Antibody mutants against a rhodanese-related sulfurtransferase

The target was a rhodanese-related sulfurtransferase from Carnobacteriaceae: MLNGIKNFISNMNTFTLVLWAILIGWGIWELIQYFRRKNSAVALESEEFKKDLRKKQLVDVREKDDFDAGHILGARNIPFFEIKQRHVELRKDQPIYLYEAGTYAAYRAAIELRKHGFEDLFVLKDGYDNWEGRIKRNKKKIED

The starting antibody Fv, numbered sequentially along each chain, was: VH: QVQLQESGPGLVKPSQTLSLTCSFSGFSLSTGYEVVGWIRQPSGKGLEWLAYIWSNGITEYNPSLKSRLTISKDTSKNQVSLKITSVTAADTAVYFCARVLPGGFDYWGQGTLVTVSS VL: DIQMTQSTSSLSASVGDRVTITCRASQRIDGQLAWYQQKPGKAVKLLIYYAENLESGVPSRFSGSGSGTDYTLTISSLQQEDFATYFCQQVYKLPWTFGQGTKLEIK

Modelled complex:
């Protein structure tokens, strides 16, 4: 086994070895980023996410228009790219429950919040698209 | 069953330190996310949040009063204390303690009147 | 700081009336608002959390609504025991601030 691997490597030209090193390095980087995201928050099912909402800080990290069109009742909107500035609006003494349409941006938001000292972070496992609880739609502003 | 009760001196002279104690039952500040806060209401006026303390000892204060406020807890006695230094007549109010949740203050004490008068 | 404004300080109504109390925030608070009832000689009672959620044990005649900066508490059929002062509070960010209160007086 090990000798076969050594023979394979010794028979490759420099171009092919460089390509393999790039692919392996990229794969390791992606694996590191995957675990970093998964370790940033605990994923919860919809049932657990909606229990006792008065004890939860719910944060919708989607854009404002998506939030206004429909969001979890009791959620506030902090778009993902605004979290660096707006994390000061959240309390560190209470757990944070993050969601978006899926999960990816919610995990990235959790990573950013950890940089600012937030520790108890949760993510809606199947995202807002599969949310089964109560929702709120904000009425459209009329400028008059 | 959650209950909170305030106790205080009733009457305090100007420039002295006002000390208040909140005794509570039905929950403990030794568990992860329990928070107790203080709110006051001057006669004929609105409510003003003063401070809170989290079960891990982290405190927050209303910035307008921060230099005069100290909040502390005694977890073994289920008590939270608030001190206000250098009191004036403006500190005359009913003082409430309450349990703090993200959605609001879900349980309040009855309140205790403190009068600052010479 | 977020200022909470209840434009009506006192409101008179009769038993059975539909009553609406308003609260306006100085900025958007995304429904992060609570309503309280204060009666003389009694502990303050949480009625509504997160603008529209009824606290356990609160009669169904109470409801909340609103979004952005404008919020309302509605009592669908006023009862004798609803004579009280009602406060809104933002739970959006520190420092927490309250409306000045609306005293509901029964004719």
């Amino acid at each position: 086994m090990l000798n076969g691997i050594k023979n394979f490597i010794s028979n490759m030209n420099t171009f092919t070895l460089v390509l393999w090193a790039i692919l392996i390095g990229w794969g390791i980087w992606e694996l590191i980023q995957y675990f970093r995201r998964k370790n940033s928050a605990v994923a919860l099912e919809s049932e657990e996410f909606k229990k006792d909402l008065r004890k939860k800080q719910l944060v919708d990290v989607r854009e404002k228009d998506d939030f206004d069109a429909g969001h979890i009742l009791g959620a506030r909107n902090i778009p993902f790219f605004e979290i660096k500035q707006r994390h000061v609006e959240l309390r560190k003494d209470q757990p944070i429950y993050l969601y978006e349409a899926g999960t990816y941006a919610a995990y990235r938001a959790a990573i950013e919040l950890r940089k600012h000292g937030f520790e108890d972070l949760f993510v809606l496992k199947d995202g807002y698209d599969n949310w089964e609880g109560r929702i709120k739609r904000n009425k459209k502003k009329i400028e008059d | 069953q959650v209950q909170l009760q305030e106790s205080g001196p009733g009457l305090v002279k100007p420039s002295q330190t006002l000390s208040l104690t909140c005794s509570f039952s039905g929950f403990s500040l030794s568990t992860g996310y329990e928070v107790v806060g203080w709110i006051r209401q001057p006669s004929g006026k609105g409510l003003e949040w003063l401070a809170y303390i989290w079960s891990n000892g982290i405190t927050e204060y209303n910035p307008s009063l921060k230099s005069r406020l100290t909040i502390s807890k005694d977890t073994s006695k289920n008590q939270v204390s608030l001190k206000i230094t250098s009191v004036t007549a403006a500190d005359t109010a009913v003082y409430f303690c309450a349990r703090v949740l993200p959605g609001g203050f879900d349980y309040w004490g009855q309140g205790t009147l403190v009068t600052v008068s010479s | 700081d977020i200022q909470m404004t209840q434009s009506t300080s006192s409101l008179s109504a009769s038993v059975g009336d539909r009553v609406t109390i308003t609260c306006r925030a100085s900025q958007r608070i995304d429904g992060q608002l609570a309503w309280y009832q204060q009666k003389p000689g009694k502990a303050v009672k949480l009625l509504i959390y997160y603008a529209e959620n009824l606290e356990s044990g609160v009669p169904s005649r109470f409801s909340g609504s609103g979004s952005g900066t404008d919020y309302t508490l509605t009592i669908s059929s006023l009862q004798q025991e609803d004579f009280a002062t009602y406060f809104c509070q933002q739970v959006y960010k520190l420092p927490w601030t309250f409306g000045q209160g609306t005293k509901l007086e029964i004719k």

Every complex described here was modeled, and every binding outcome is a prediction rather than a measurement.

1. The first mutant carried heavy V100Y in CDR-H3, where the valine only grazed target R91 and Q94. Predicted affinity was far lower, and the start remained the working design. The mutant could not be placed reliably on the target, so its contacts were unknown. Perhaps the loop had no room for an aromatic ring.

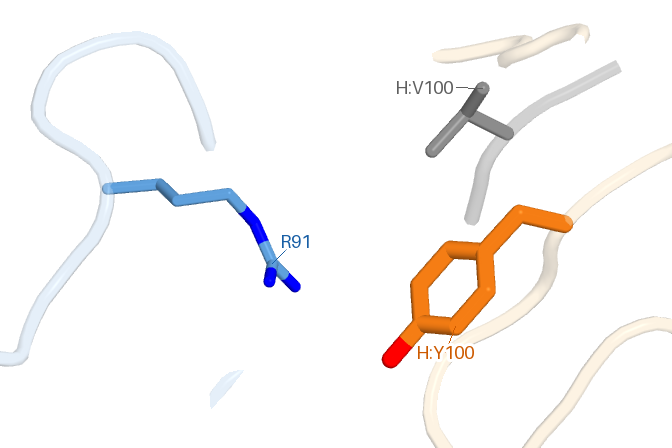
Heavy V100Y near target R91, with the old side chain gray, the new one orange and the target's residues blue. Throughout, dashed lines are the polar contacts of just the one model drawn; a bond that most other predictions lack is treated as absent in the text.

2. Heavy Y33G removed a CDR-H1 tyrosine that lay against target Q94, P95 and D120, hydrogen-bonding to D120 and, through its backbone, to Q94. The mutation was predicted to diminish binding sharply and was dropped. No dependable pose emerged. Glycine presumably gave up both the ring's packing and the hydroxyl's bond, and may also have loosened the loop.

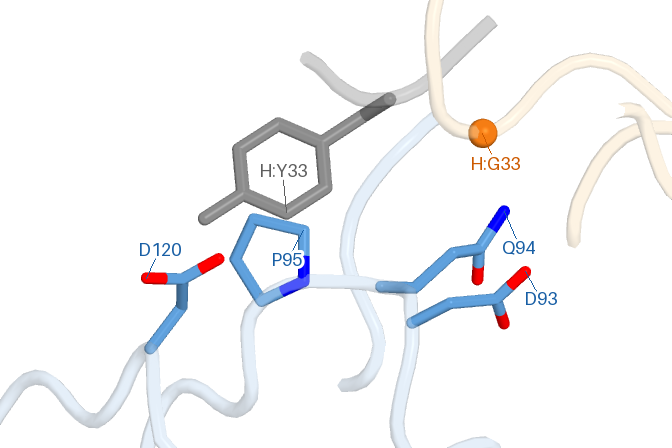
Heavy Y33G with target D93, Q94, P95 and D120.

3. Heavy R99E reversed a CDR-H3 charge that sat close to the likewise positive target R54. This mutant was expected to be a much weaker binder and was set aside. Its placement was uncertain, and charge pairing alone would have suggested a gain. The arginine may instead have supported the loop's own shape.

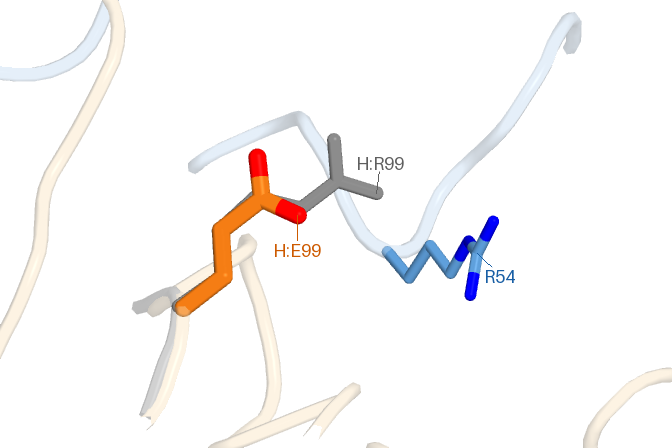
Heavy R99E, overlaid on the earlier design's pose, beside target R54.

4. Heavy G103A added a methyl group in CDR-H3, where the glycine shared a backbone-to-backbone hydrogen bond with target R54. Predicted affinity was higher, and this mutant became the working design. Alanine kept the bond and also rested against R54, although heavy Y52 lost its hold on target D93. The added packing, perhaps with a stiffer loop, was the likely benefit.

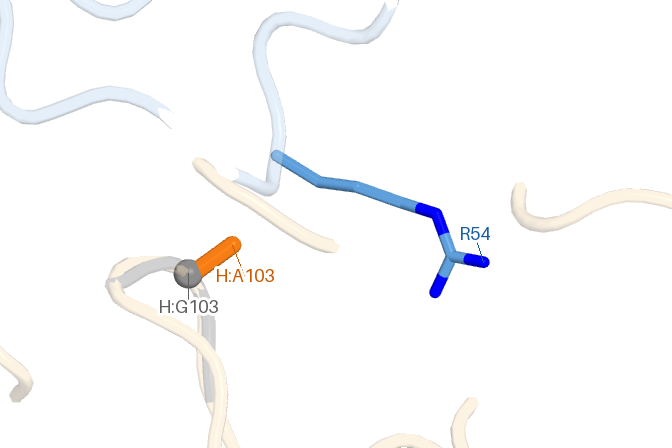
Heavy G103A beside target R54.

5. In CDR-L3, light W96Y shrank an aromatic side chain that leaned on target R91. Predicted affinity hardly moved, so tryptophan stayed. Tyrosine only brushed R91, while heavy R99 came near the like charge of target K55. The larger ring's contact apparently added little.

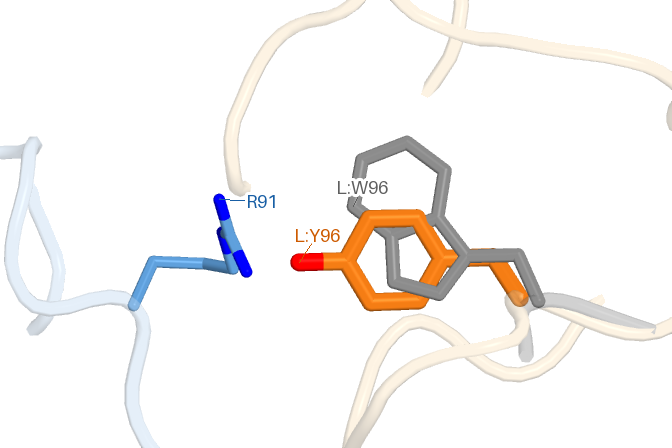
Light W96Y beside target R91.

6. Heavy I58L shifted the branch of a CDR-H2 side chain in marginal contact with target D93. It was expected to leave affinity about the same and was not kept. Leucine made no lasting contact, while heavy Y52 regained its packing and hydrogen bond with D93. Those recovered contacts seemed to count for little.

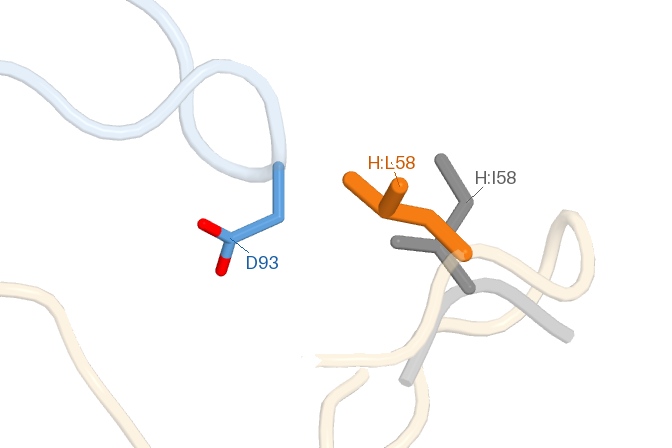
Heavy I58L near target D93.

7. Light Y92F took the hydroxyl from a CDR-L3 tyrosine that hydrogen-bonded to target R86 and E89, packed against E89 and bonded through its backbone to R76. The mutant was expected to be neither a stronger nor a weaker binder, and tyrosine was retained. Phenylalanine preserved the packing and backbone bond, and heavy Y52 again engaged target D93. The hydroxyl looked dispensable, perhaps because water could satisfy its partners equally well.

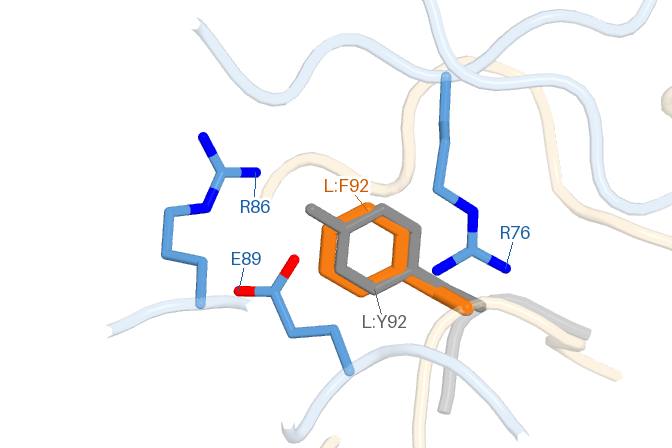
Light Y92F with target R76, R86 and E89.

8. Light W96P put proline in place of the tryptophan lying against target R91. Binding was predicted to be essentially unchanged, and the working design stood. Proline had no persistent target contact, heavy Y52 left R91, and heavy R99 neared target K55. Meanwhile heavy V35 met target Q94, and the backbone of heavy P102 bonded to R91. As with tyrosine, the tryptophan appeared unnecessary, though these rearrangements may have compensated.

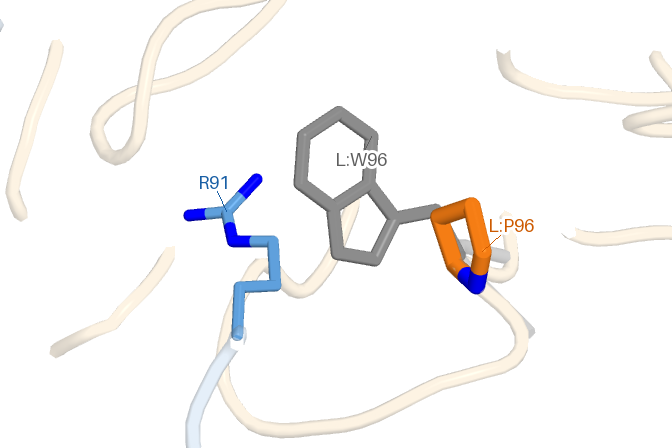
Light W96P near target R91.

9. Heavy G32K placed a long, positive side chain in CDR-H1, where glycine had made no stable contact with the target. The mutation was predicted to boost binding and joined heavy G103A in the working design. The lysine formed a salt bridge with target D120, already a partner of heavy Y33. It probably helped by pairing with an acidic spot on a mostly basic surface without displacing other contacts.

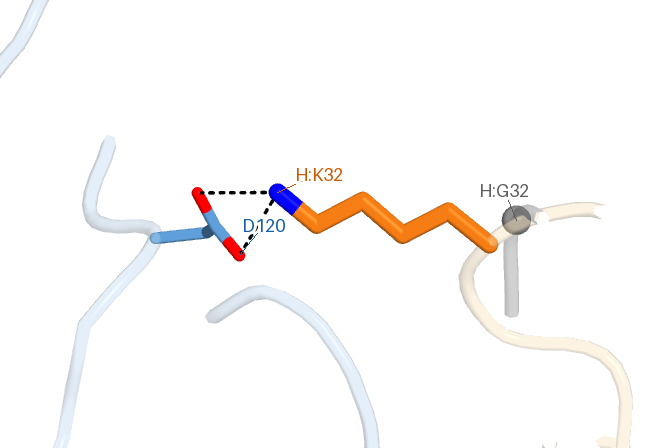
Heavy G32K beside target D120.

10. Heavy V100T exchanged the valine that skimmed target R91 and Q94 for a polar residue of similar shape. Predicted affinity stayed level, and valine remained. Threonine touched only Q94, and lightly. Taken with the tyrosine mutant, this suggested that size mattered more here than polarity.

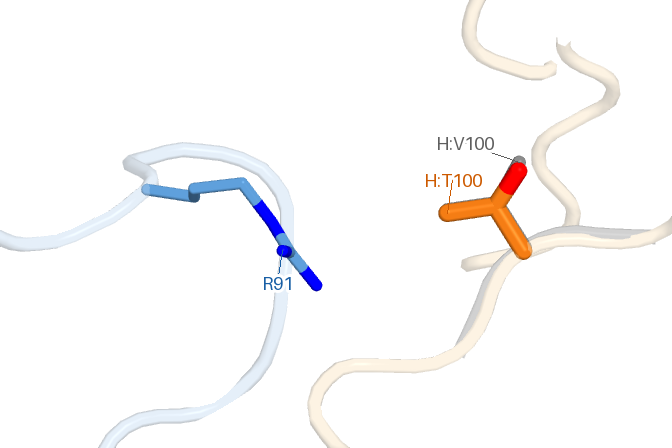
Heavy V100T near target R91.

11. Light W96Y was tried again, now alongside heavy K32, with the tryptophan still resting on target R91. It was expected neither to enhance nor to reduce affinity and was left out. Tyrosine scarcely reached R91, but heavy E60 formed a salt bridge with that arginine and light L94 packed against it. Neighboring residues could apparently share the job.

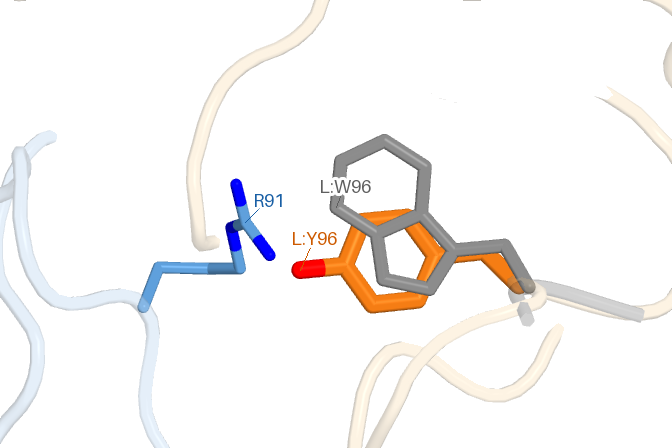
Light W96Y with target R91.

12. Heavy W54S replaced a bulky CDR-H2 tryptophan, which lay across target K92 and D93, with a small polar residue. This mutant was expected to be a stronger binder and took over as the working design. Serine still contacted D93, and heavy I58 now settled against both K92 and D93. Removing the ring may have let the loop fit this charged target loop more closely.

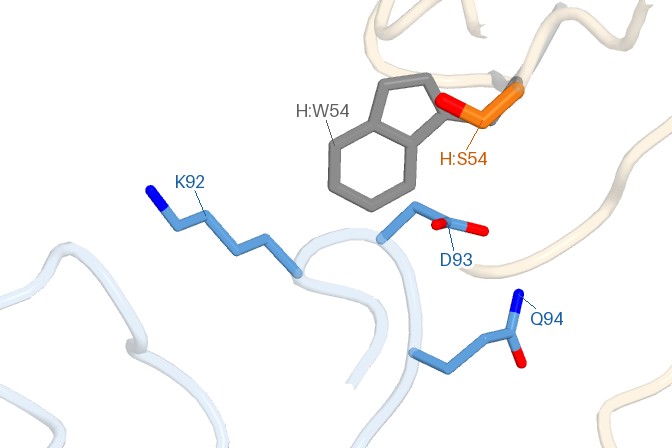
Heavy W54S with target K92, D93 and Q94.

13. Heavy D106S removed a CDR-H3 aspartate that packed against target R54 and formed a salt bridge with it. Predicted affinity was about the same, so aspartate stayed. Serine made only glancing contact, heavy L101 lost its backbone bond to target R91, and heavy R99 approached target K55. The bridge may have been expendable because light E55 also paired with R54.

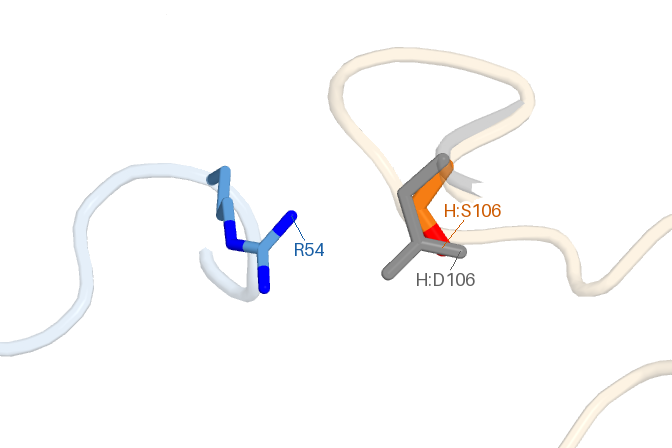
Heavy D106S beside target R54.

14. Heavy P102R changed the CDR-H3 proline nestled against target K55, K56, Q57 and Q94. The mutation was expected to reduce affinity greatly and was discarded. Arginine gained a backbone-to-backbone bond with target R54 and still touched K55 through Q57, but it lost Q94 and brought its charge near target R76. Light V91 and Y92 lost hydrogen bonds to target R76 and E89, respectively, and light E52 stopped packing against target K136. Bulk and repulsion probably disturbed the fit of both chains.

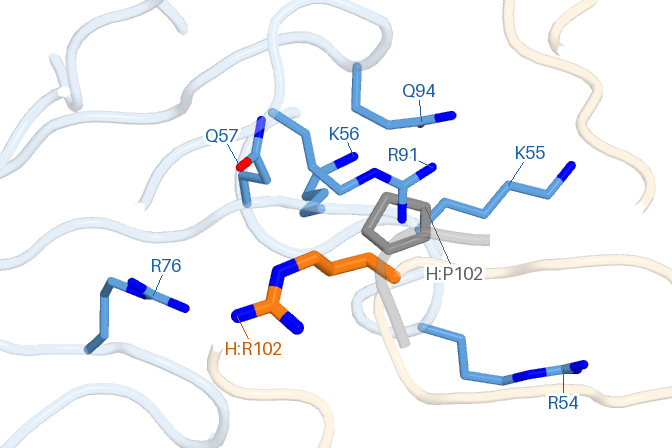
Heavy P102R among target R54, K55, K56, Q57, R76, R91 and Q94.

15. Light N53E introduced an acid in CDR-L2, where asparagine hydrogen-bonded to target R134. No real change in binding was predicted, and the mutation was not adopted. Glutamate formed a salt bridge with R134 and touched target L73, while light Q32 and Y50 gained hydrogen bonds. However, light E52 lost its bridge to target K136, and heavy L101 its bond to target R91. The gains and losses plausibly canceled.

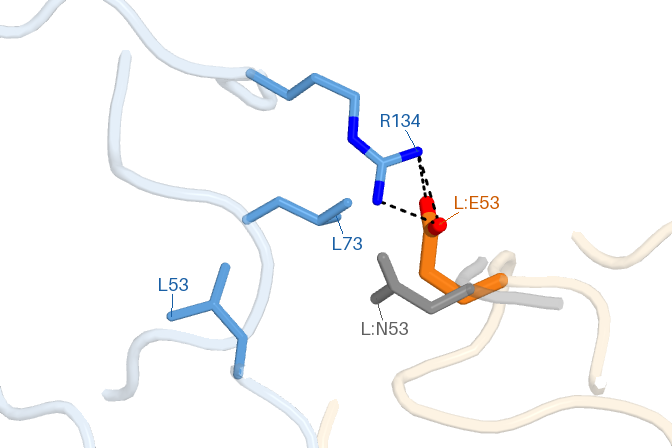
Light N53E with target L53, L73 and R134.

16. Light E52D shortened the CDR-L2 acid that lay against target K136 in a salt bridge. The mutant was expected to be a comparable binder, and glutamate was kept. Aspartate maintained both the packing and the bridge, while light Q32 bonded to target R76 and light N53 touched target L73. Either length evidently reached the lysine.

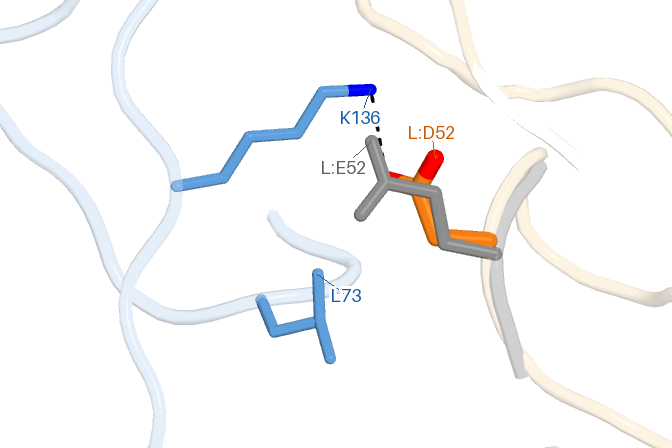
Light E52D with target L73 and K136.

17. Light E55Y put an aromatic ring in place of the CDR-L2 glutamate that formed a salt bridge with target R54. Predicted affinity held steady, leaving the working design unchanged. Tyrosine lay against R54 instead. That packing may have offset the lost bridge, especially with heavy D106 still supplying a negative charge.

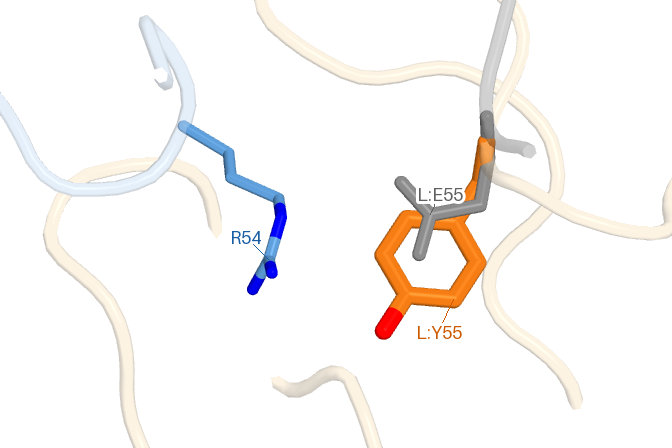
Light E55Y beside target R54.

The best design of the series carried heavy G32K/W54S/G103A and an unchanged light chain. Its predicted affinity was far higher than that of the start, and its interface was modeled with confidence.

Its sequence was: VH: QVQLQESGPGLVKPSQTLSLTCSFSGFSLSTKYEVVGWIRQPSGKGLEWLAYISSNGITEYNPSLKSRLTISKDTSKNQVSLKITSVTAADTAVYFCARVLPAGFDYWGQGTLVTVSS VL: DIQMTQSTSSLSASVGDRVTITCRASQRIDGQLAWYQQKPGKAVKLLIYYAENLESGVPSRFSGSGSGTDYTLTISSLQQEDFATYFCQQVYKLPWTFGQGTKLEIK

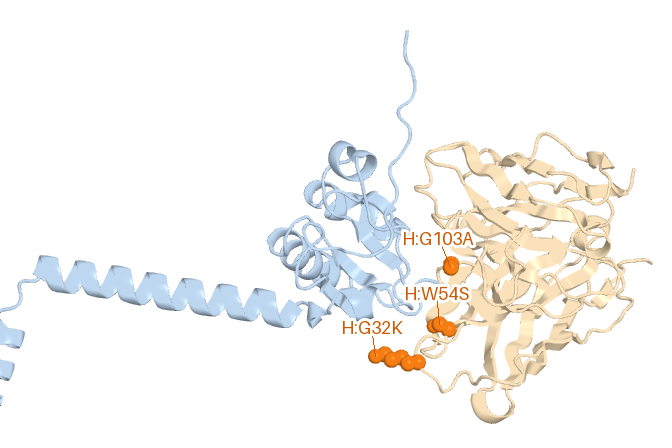
The whole final complex, with the target pale blue, the binder pale orange and the side chains of heavy G32K/W54S/G103A as orange spheres.

Against this largely basic site, the predictions favored compact residues at key points in CDR-H3: proline at heavy 102 against target K55 through Q57 and Q94, alanine at heavy 103 against target R54, and valine or threonine at heavy 100. Around target D120 they favored tyrosine at heavy 33, with a positive lysine beside it at heavy 32. Near target K92 and D93 they preferred a small serine at heavy 54, with heavy I58 providing packing.

The light chain contributed backbone bonds to target R76 and acidic partners for target R54 and K136. It tolerated every mutation tried, at light 52, 53, 55, 92 and 96, but none was predicted to boost binding. Either acid beside target R54 could be replaced alone, though losing both was not tested.

The changes to avoid, according to the predictions, were a large ring at heavy 100, a long positive side chain at heavy 102, glycine in place of heavy Y33, and charge reversal at heavy R99, however inviting the nearby target arginine made it look.